# A minibinder against a nematode elongation factor

The target is transcription elongation factor 1 homolog from Rhabditida.

Target sequence: MGKRKSSARKAPTKVKAIMPMPKIFPCIYCQVEDSVECRLDLTKNIGVVNCRNCSEGFSMKIHYLNLEIDVYNAWVDHLEELNNDDNDGGGERKRSKKTRHDDDSD

Starting binder, 88 residues: PKLIDVIDYDRKLTKKEIERIIEEIAKEYGLDKITSYYIREYEYEENYYSINIMLKSKSKTLFINMRAYKDDGIYSNVRMKVFLNPNQ

Computed backbone of the complex, before any changes:
């Protein structure tokens, strides 16, 4: 079978006739559920998430294996990184070891 | 959005345990009465999920992005990124 050389991600097991509905995510900025739409432009290799309510968003370079959730996750990671850059300016919690409920009894 | 915690769990967690953890986090950060609860999962790698959880109270909103492997309702390698925002 000659399919073993295909890309590591799943080939589209669902046909491309899957409805071209955008993936929708919650906005971390304005906290509106189902407000963040993602677009993947494989011609320009750009992925964009943008909140329809507050217009906050994020963009990144993508490739053909990227999914909408990858761009959204990168936005979350970006926000985490911005907060880490501000950590000496506020009364933030310690970010060292963060294991809270490592409980053997449950 | 203000990142207030990043929590790693070294053991497997059931859905019930995840729900209890989220309730305890909400209580710790002053969400006394939850007026809205949202959860949505996305699988983006084999059995690896990004889970968005949002709990609202009258004064503030707790947003948790959780990433974990999930197999047969059991979550492993759980990492929670916890954000707290005042309501607008």
């Amino acid at each position: 079978m000659g399919k073993r050389k295909s890309s590591a991600r799943k080939a589209p097991t669902k046909v491309k006739a899957i409805m071209p509905m955008p993936k929708i995510f919650p906005c971390i900025y304005c906290q509106v559920e189902d407000s963040v739409e993602c677009r993947l432009d494989l011609t320009k290799n750009i992925g964009v998430v943008n909140c329809r309510n507050c217009s906050e968003g994020f963009s990144m370079k993508i490739h053909y294996l990227n999914l909408e959730i990858d761009v959204y996750n990168a936005w979350v990671d970006h926000l985490e990184e911005l907060n880490n850059d501000d950590n000496d300016g506020g009364g933030e919690r310690k970010r060292s070891k963060k294991t809270r409920h490592d409980d053997d009894s449950d | 959005p203000k990142l207030i915690d990043v929590i790693d769990y070294d053991r497997k967690l059931t859905k019930k345990e995840i729900e209890r953890i989220i309730e305890e986090i909400a209580k710790e950060y002053g969400l006394d009465k939850i007026t809205s609860y949202y959860i949505r999962e996305y699988e983006y790698e084999e059995n690896y999920y990004s889970i968005n959880i949002m709990l609202k109270s009258k004064s503030k909103t707790l947003f948790i992005n959780m990433r974990a492997y999930k197999d047969d309702g059991i979550y492993s390698n759980v990492r929670m990124k916890v954000f707290l925002n005042p309501n607008q």

The target's site comprises a loop running through P26, I28, Q31 and E33, a helix from about I69 to N83, and a charged tail around K98. The starting binder meets it mainly with a β-sheet and its N-terminal loop. All structures and changes in binding here are computed; none is measured. Every substitution is in the binder, and each variant is made from the running best and compared with it.

## The binder's sheet and N-terminal loop

E45→Q has essentially no predicted effect on binding. Neither side chain at this loop position keeps a steady contact with the target, so removing the charge seems to matter little. The starting design remains the running best.

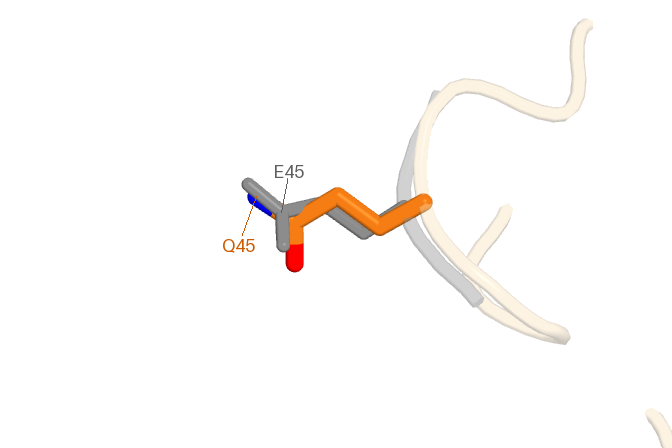
E45→Q, with no target residue near enough to draw; in the close-ups, old side chains are gray, new ones orange and target residues blue. Throughout, dashed lines are the polar contacts of just the one model drawn; the discussion ignores those that don't recur across predictions.

After D8→E and F83→Y, the predicted affinity is much lower. D8 in strand 1 makes a backbone hydrogen bond with target K98, whereas E8 only grazes the tail. F83 in strand 6 rests on target I28, V76 and L79; Y83 keeps only L79, and the binder shifts. A hydroxyl may suit this hydrophobic patch poorly, but either substitution could be responsible. Both are dropped.

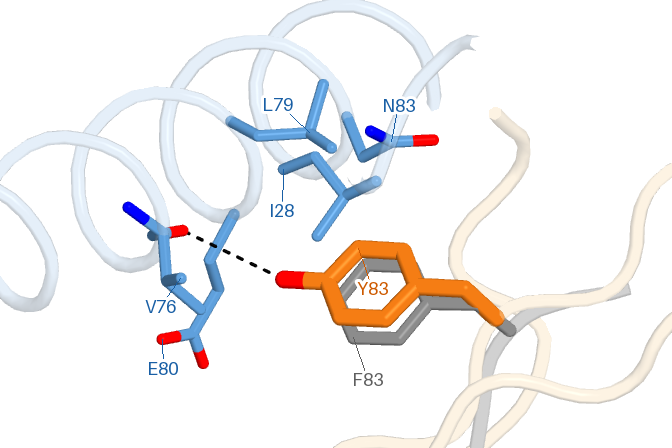
F83→Y with target I28, V76, L79, E80 and N83.

The K2→A variant's modelled affinity seems about equal to that of the running best. The N-terminal loop loses its salt bridge to target E92, and binder Y38 loses its hydrogen bond to target D34. Neither appears essential, but with no gain, K2 stays.

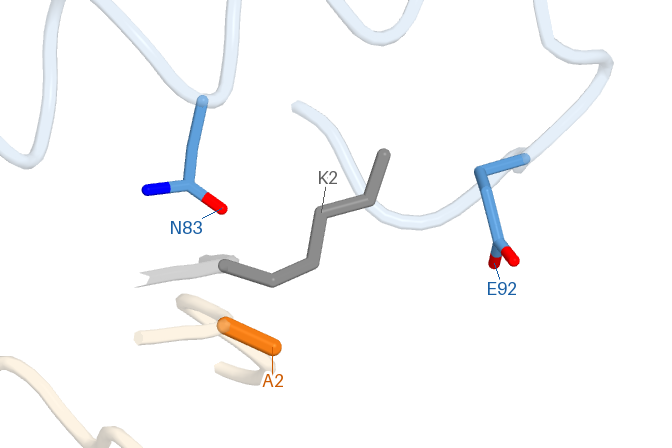
K2→A with target N83 and E92.

Together, K2→R and Y38→L weaken predicted binding. R2 also lacks the bridge to target E92. In strand 2, Y38 lies against target P26 and E33 and bonds to D34, while L38 reaches only E33. Since alanine is tolerated at position 2, losing the ring against proline is the likelier cause, though this is not isolated. Neither is kept.

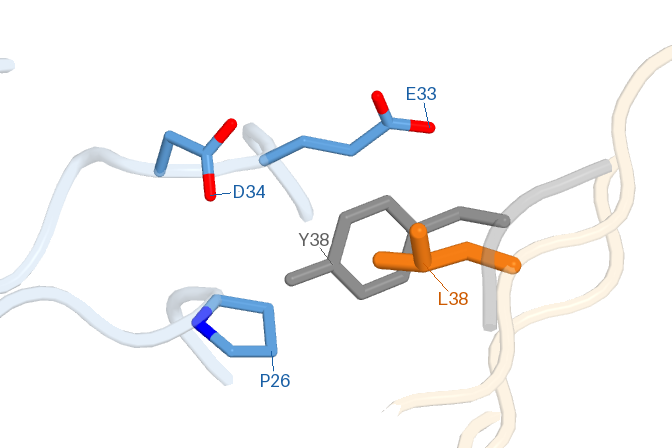
Y38→L with target P26, E33 and D34.

## The binder's helix and central strands

After I25→L and I39→V, the computed affinity is higher. I25 in helix 1 only brushes target R100, and L25 makes no steady contact; position 39 in strand 2 makes none before or after. Binder N85 even loses a hydrogen bond to the backbone of target I28. The contacts do not explain the gain, which may come from packing within the binder. The pair enters the running best.

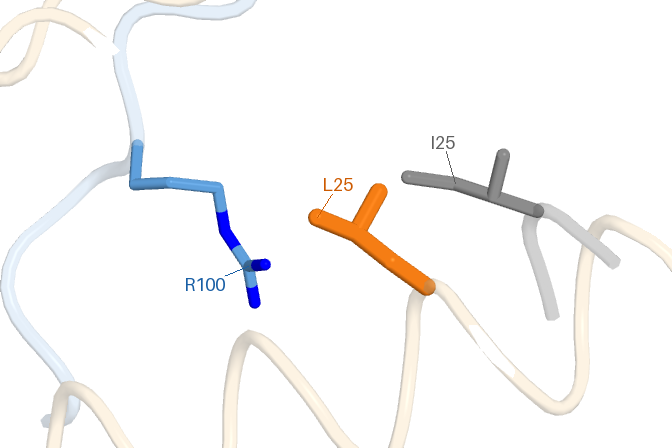
I25→L with target R100.

The M54→L variant appears to have lower predicted affinity than the running best. M54 in strand 3 lies along target Q31 and E33; L54 trades E33 for P26, and binder K56 gains a salt bridge to target E33. Flexible methionine may fit this loop better than branched leucine, although the contacts alone give no clear reason. M54 stays.

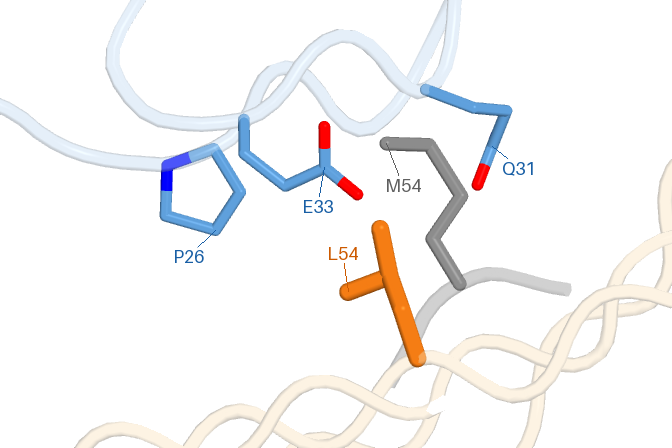
M54→L with target P26, Q31 and E33.

## Along the target's helix and loop

L3→E greatly weakens predicted binding. From the N-terminal loop, L3 sits against target E80 and N83, and its backbone bonds to N83. E3 hardly reaches N83, and binder P1 leaves target L79. Repulsion from target E80 plausibly adds to the lost packing. A new hydrogen bond from binder T61 to target Q31 does not compensate, and L3 stays.

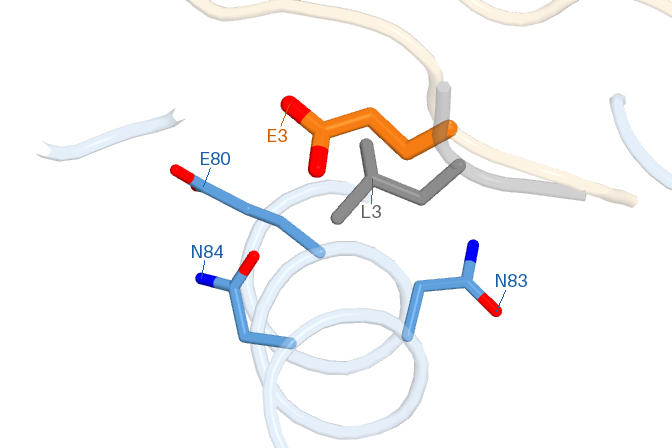
L3→E with target E80, N83 and N84.

After Y44→F and R67→E, the modelled affinity is far lower. F44 in strand 2 preserves the contact with target I69. R67 in strand 4, however, forms a salt bridge with target D77 and a hydrogen bond to the backbone of N73. E67 loses these and puts a negative charge beside D77, and the binder moves. The charge reversal is the likelier culprit, and both substitutions are dropped.

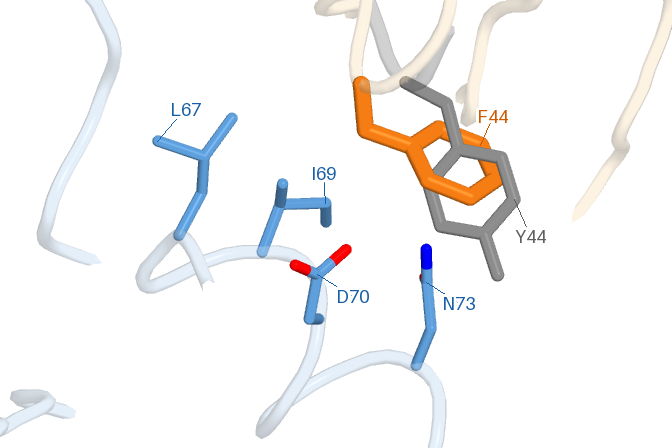
Y44→F with target L67, I69, D70 and N73.

Relative to the running best, the F63→L variant's predicted affinity looks much lower. The F63 ring in strand 4 covers target P26 and I28, which leucine only skims. Binder P1 also loses its bond to target N83, and binder K56 its packing on target Q31. This hydrophobic patch seems to need the ring's broad surface, so F63 stays.

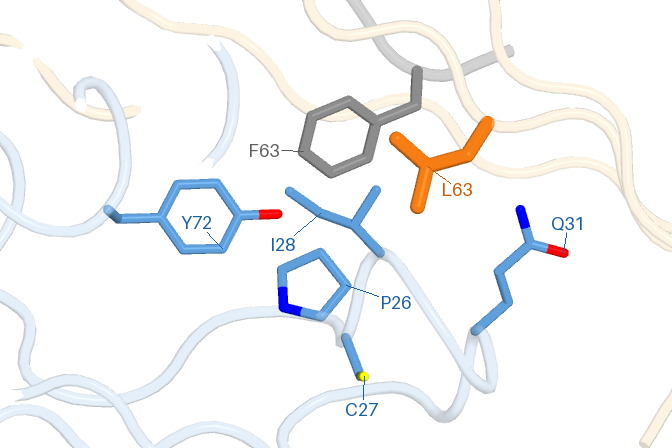
F63→L with target P26, C27, I28, Q31 and Y72.

Combining I7→Y and M54→E sharply weakens predicted binding. I7 in strand 1 normally rests on target K98, and M54 on target Q31 and E33. This variant has no reliably modelled placement, so its contacts cannot be read. Glutamate near target E33 could be repelled, but the bulkier Y7 may contribute too. Neither is kept.

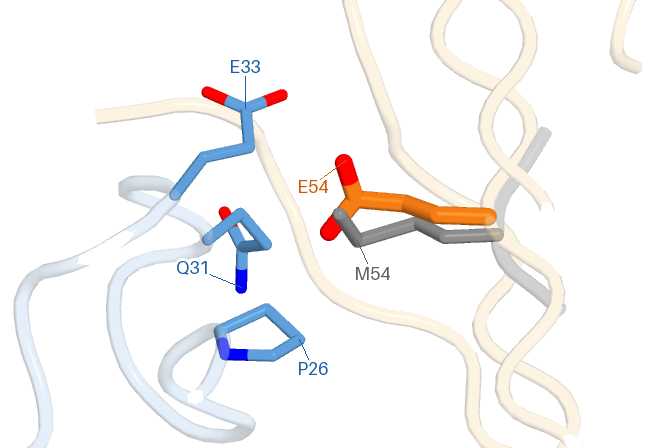
M54→E with target P26, Q31 and E33.

After L3→V and F63→L, the computed affinity is much lower. V3 still meets target E80 and N83 but lacks the backbone bond, while L63 keeps target I28 and loses P26. The binder shifts, loosening its P1 from the target helix. F63→L alone brings a large predicted loss, so valine's own effect is unclear. Both are dropped.

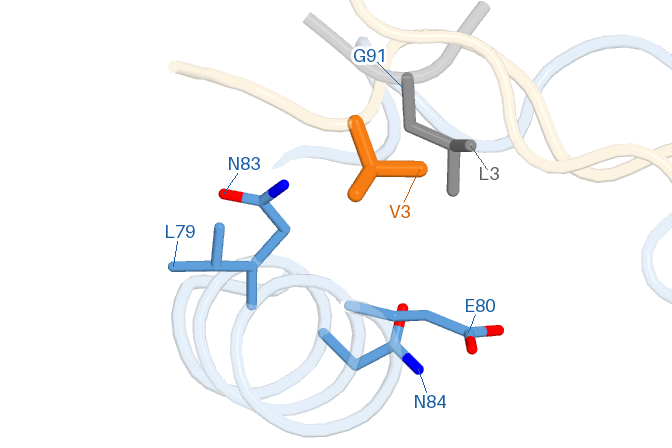
L3→V with target L79, E80, N83, N84 and G91.

The L3→H variant's expected affinity is seemingly below that of the running best. Like glutamate, histidine gives up the packing on target E80 and the bond to N83, though at a smaller cost. Binder F83 picks up target E80, and binder N85 regains its bond to target I28. Position 3 appears to prefer a nonpolar side chain, and leucine stays.

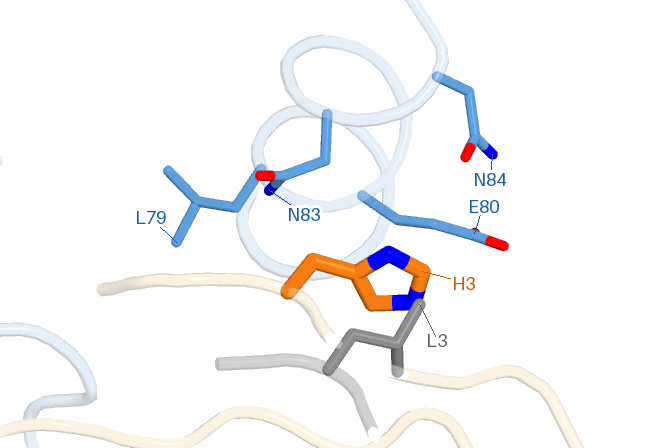
L3→H with target L79, E80, N83 and N84.

P1→L with R67→S greatly weakens predicted binding. L1 retains proline's contacts with target I28, Y29 and L79 but loses the backbone bond to N83. S67 is too short to hold target N73 or D77, and the binder is displaced. This again suggests that R67 matters, though neither of its replacements is tested alone. The pair is discarded.

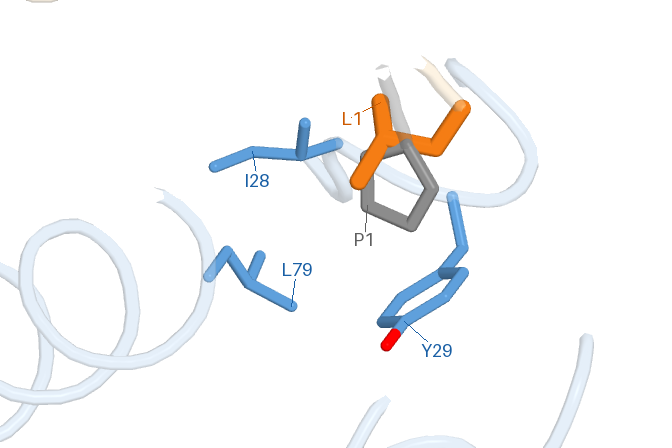
P1→L with target I28, Y29 and L79.

After K81→Y, the modelled affinity is lower. K81 in strand 6 forms salt bridges with target D77 and E80; tyrosine instead leans on V76 and E80. Binder P1 loses its bond to target N83, and gains elsewhere, including a bridge from binder D5 to target K97, fall short. This acidic face apparently prefers a positive charge, so K81 stays.

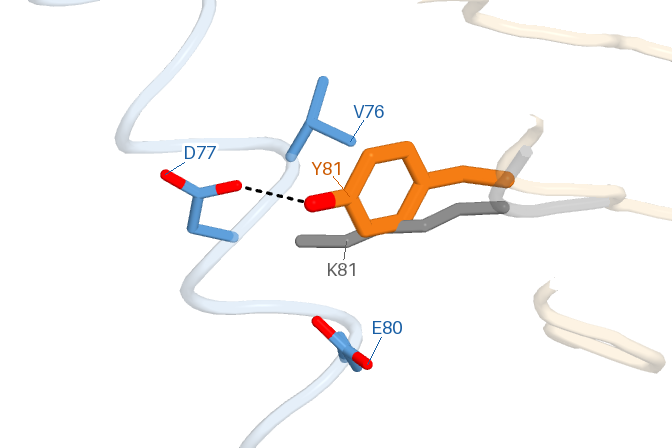
K81→Y with target V76, D77 and E80.

The N85→I variant seems to have lower predicted affinity than the running best. N85 in strand 6 only grazes target I28 and Q31. Isoleucine settles against Q31, but binder F83 loses target I28 and binder P1 loses target L79. The added bulk may disturb better contacts nearby, and N85 stays.

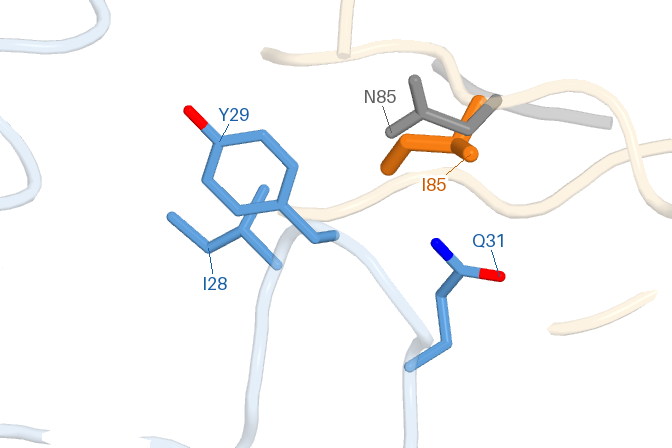
N85→I with target I28, Y29 and Q31.

## The target's tail and the binder's sheet

Y9→V with E24→D leaves predicted binding about unchanged. Y9, in a loop, lies against target R100, and E24 in helix 1 forms a salt bridge with it. Both shorter side chains lose contact and the binder shifts, suggesting that this hold on the tail contributes little. The running best is unchanged.

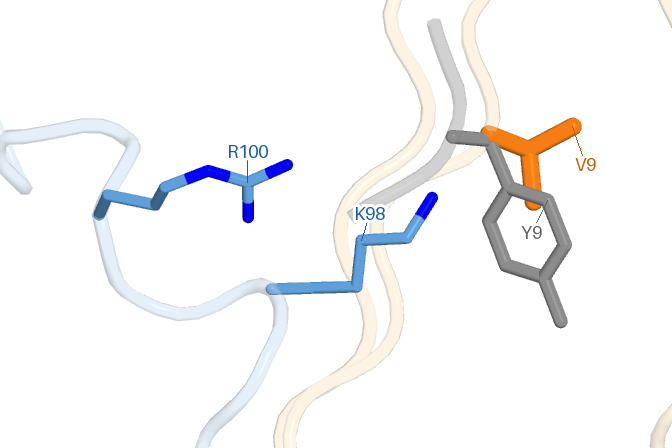
Y9→V with target K98 and R100.

After R20→F and F83→Y, the computed affinity is far lower. Position 20 in helix 1 has no steady target contact with either residue. This time Y83 keeps target I28, V76 and L79 and adds a hydrogen bond to the V76 backbone, yet the binder again shifts. The local contacts do not explain the loss. Tyrosine is suspect in both of its variants, but R20→F could also disturb the binder. Neither is kept.

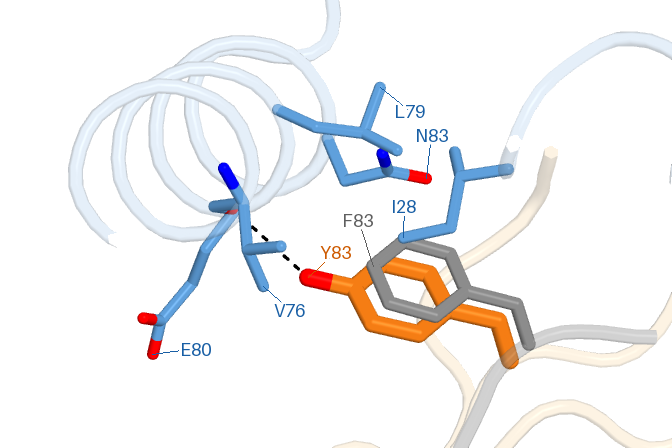
F83→Y with target I28, V76, L79, E80 and N83.

Against the running best, the I51→N variant's predicted affinity appears higher. Neither residue at this strand 3 position steadily contacts the target. Elsewhere, binder F63 gains target Y72 and binder N65 bonds to target N73, while binder M54 leaves target E33. The benefit is probably indirect, perhaps from an adjustment of the sheet. N51 joins the running best.

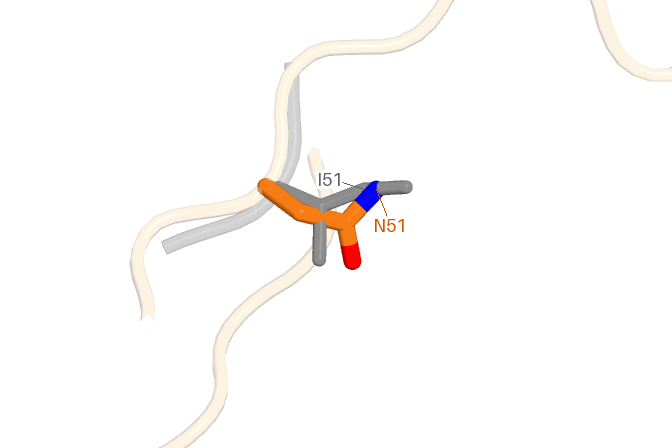
I51→N, with no target residue near enough to draw.

Y44→S improves predicted binding. Serine gives up the ring's contact with target I69. Binder Y42 moves from target F25 to P20, binder I7 and Y9 engage target K98 and R100, and binder S50 loses its bond to target N73. Removing the ring may let its neighbours settle more favorably. S44 is carried forward.

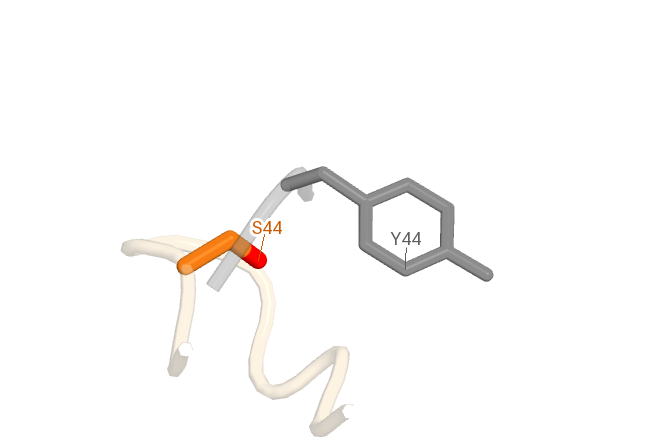
Y44→S, with no target residue near enough to draw.

## The whole interface

The best design overall carries I25→L, I39→V, I51→N and Y44→S. Its predicted binding is far better than the starting design's, and its interface is modelled with confidence.

Final binder: PKLIDVIDYDRKLTKKEIERIIEELAKEYGLDKITSYYVREYESEENYYSNNIMLKSKSKTLFINMRAYKDDGIYSNVRMKVFLNPNQ

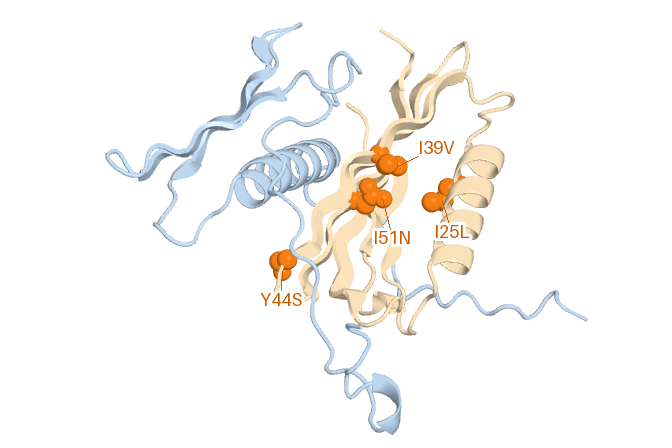
The final complex, with the target pale blue, the binder pale orange and the substituted side chains as orange spheres.

The predictions favor a hydrophobic center: an aromatic F63 against target I28 and Y72 and, less certainly, F83 against target I28, V76 and L79. They favor leucine at binder position 3 against target E80 and N83, methionine at 54 along target Q31, and positive charge facing target D77 and E80, from K81 and probably R67. Binder Y38 against target P26 may also help.

The models disfavor shrinking F63, polar residues at position 3, isoleucine at 85 and, probably, acidic side chains near the target's carboxylates. Contacts with target E92 and R100 appear dispensable. None of the retained substitutions makes a steady target contact itself, so the predictions favor preserving the central contacts while varying the positions around and behind them, including a small side chain at 44.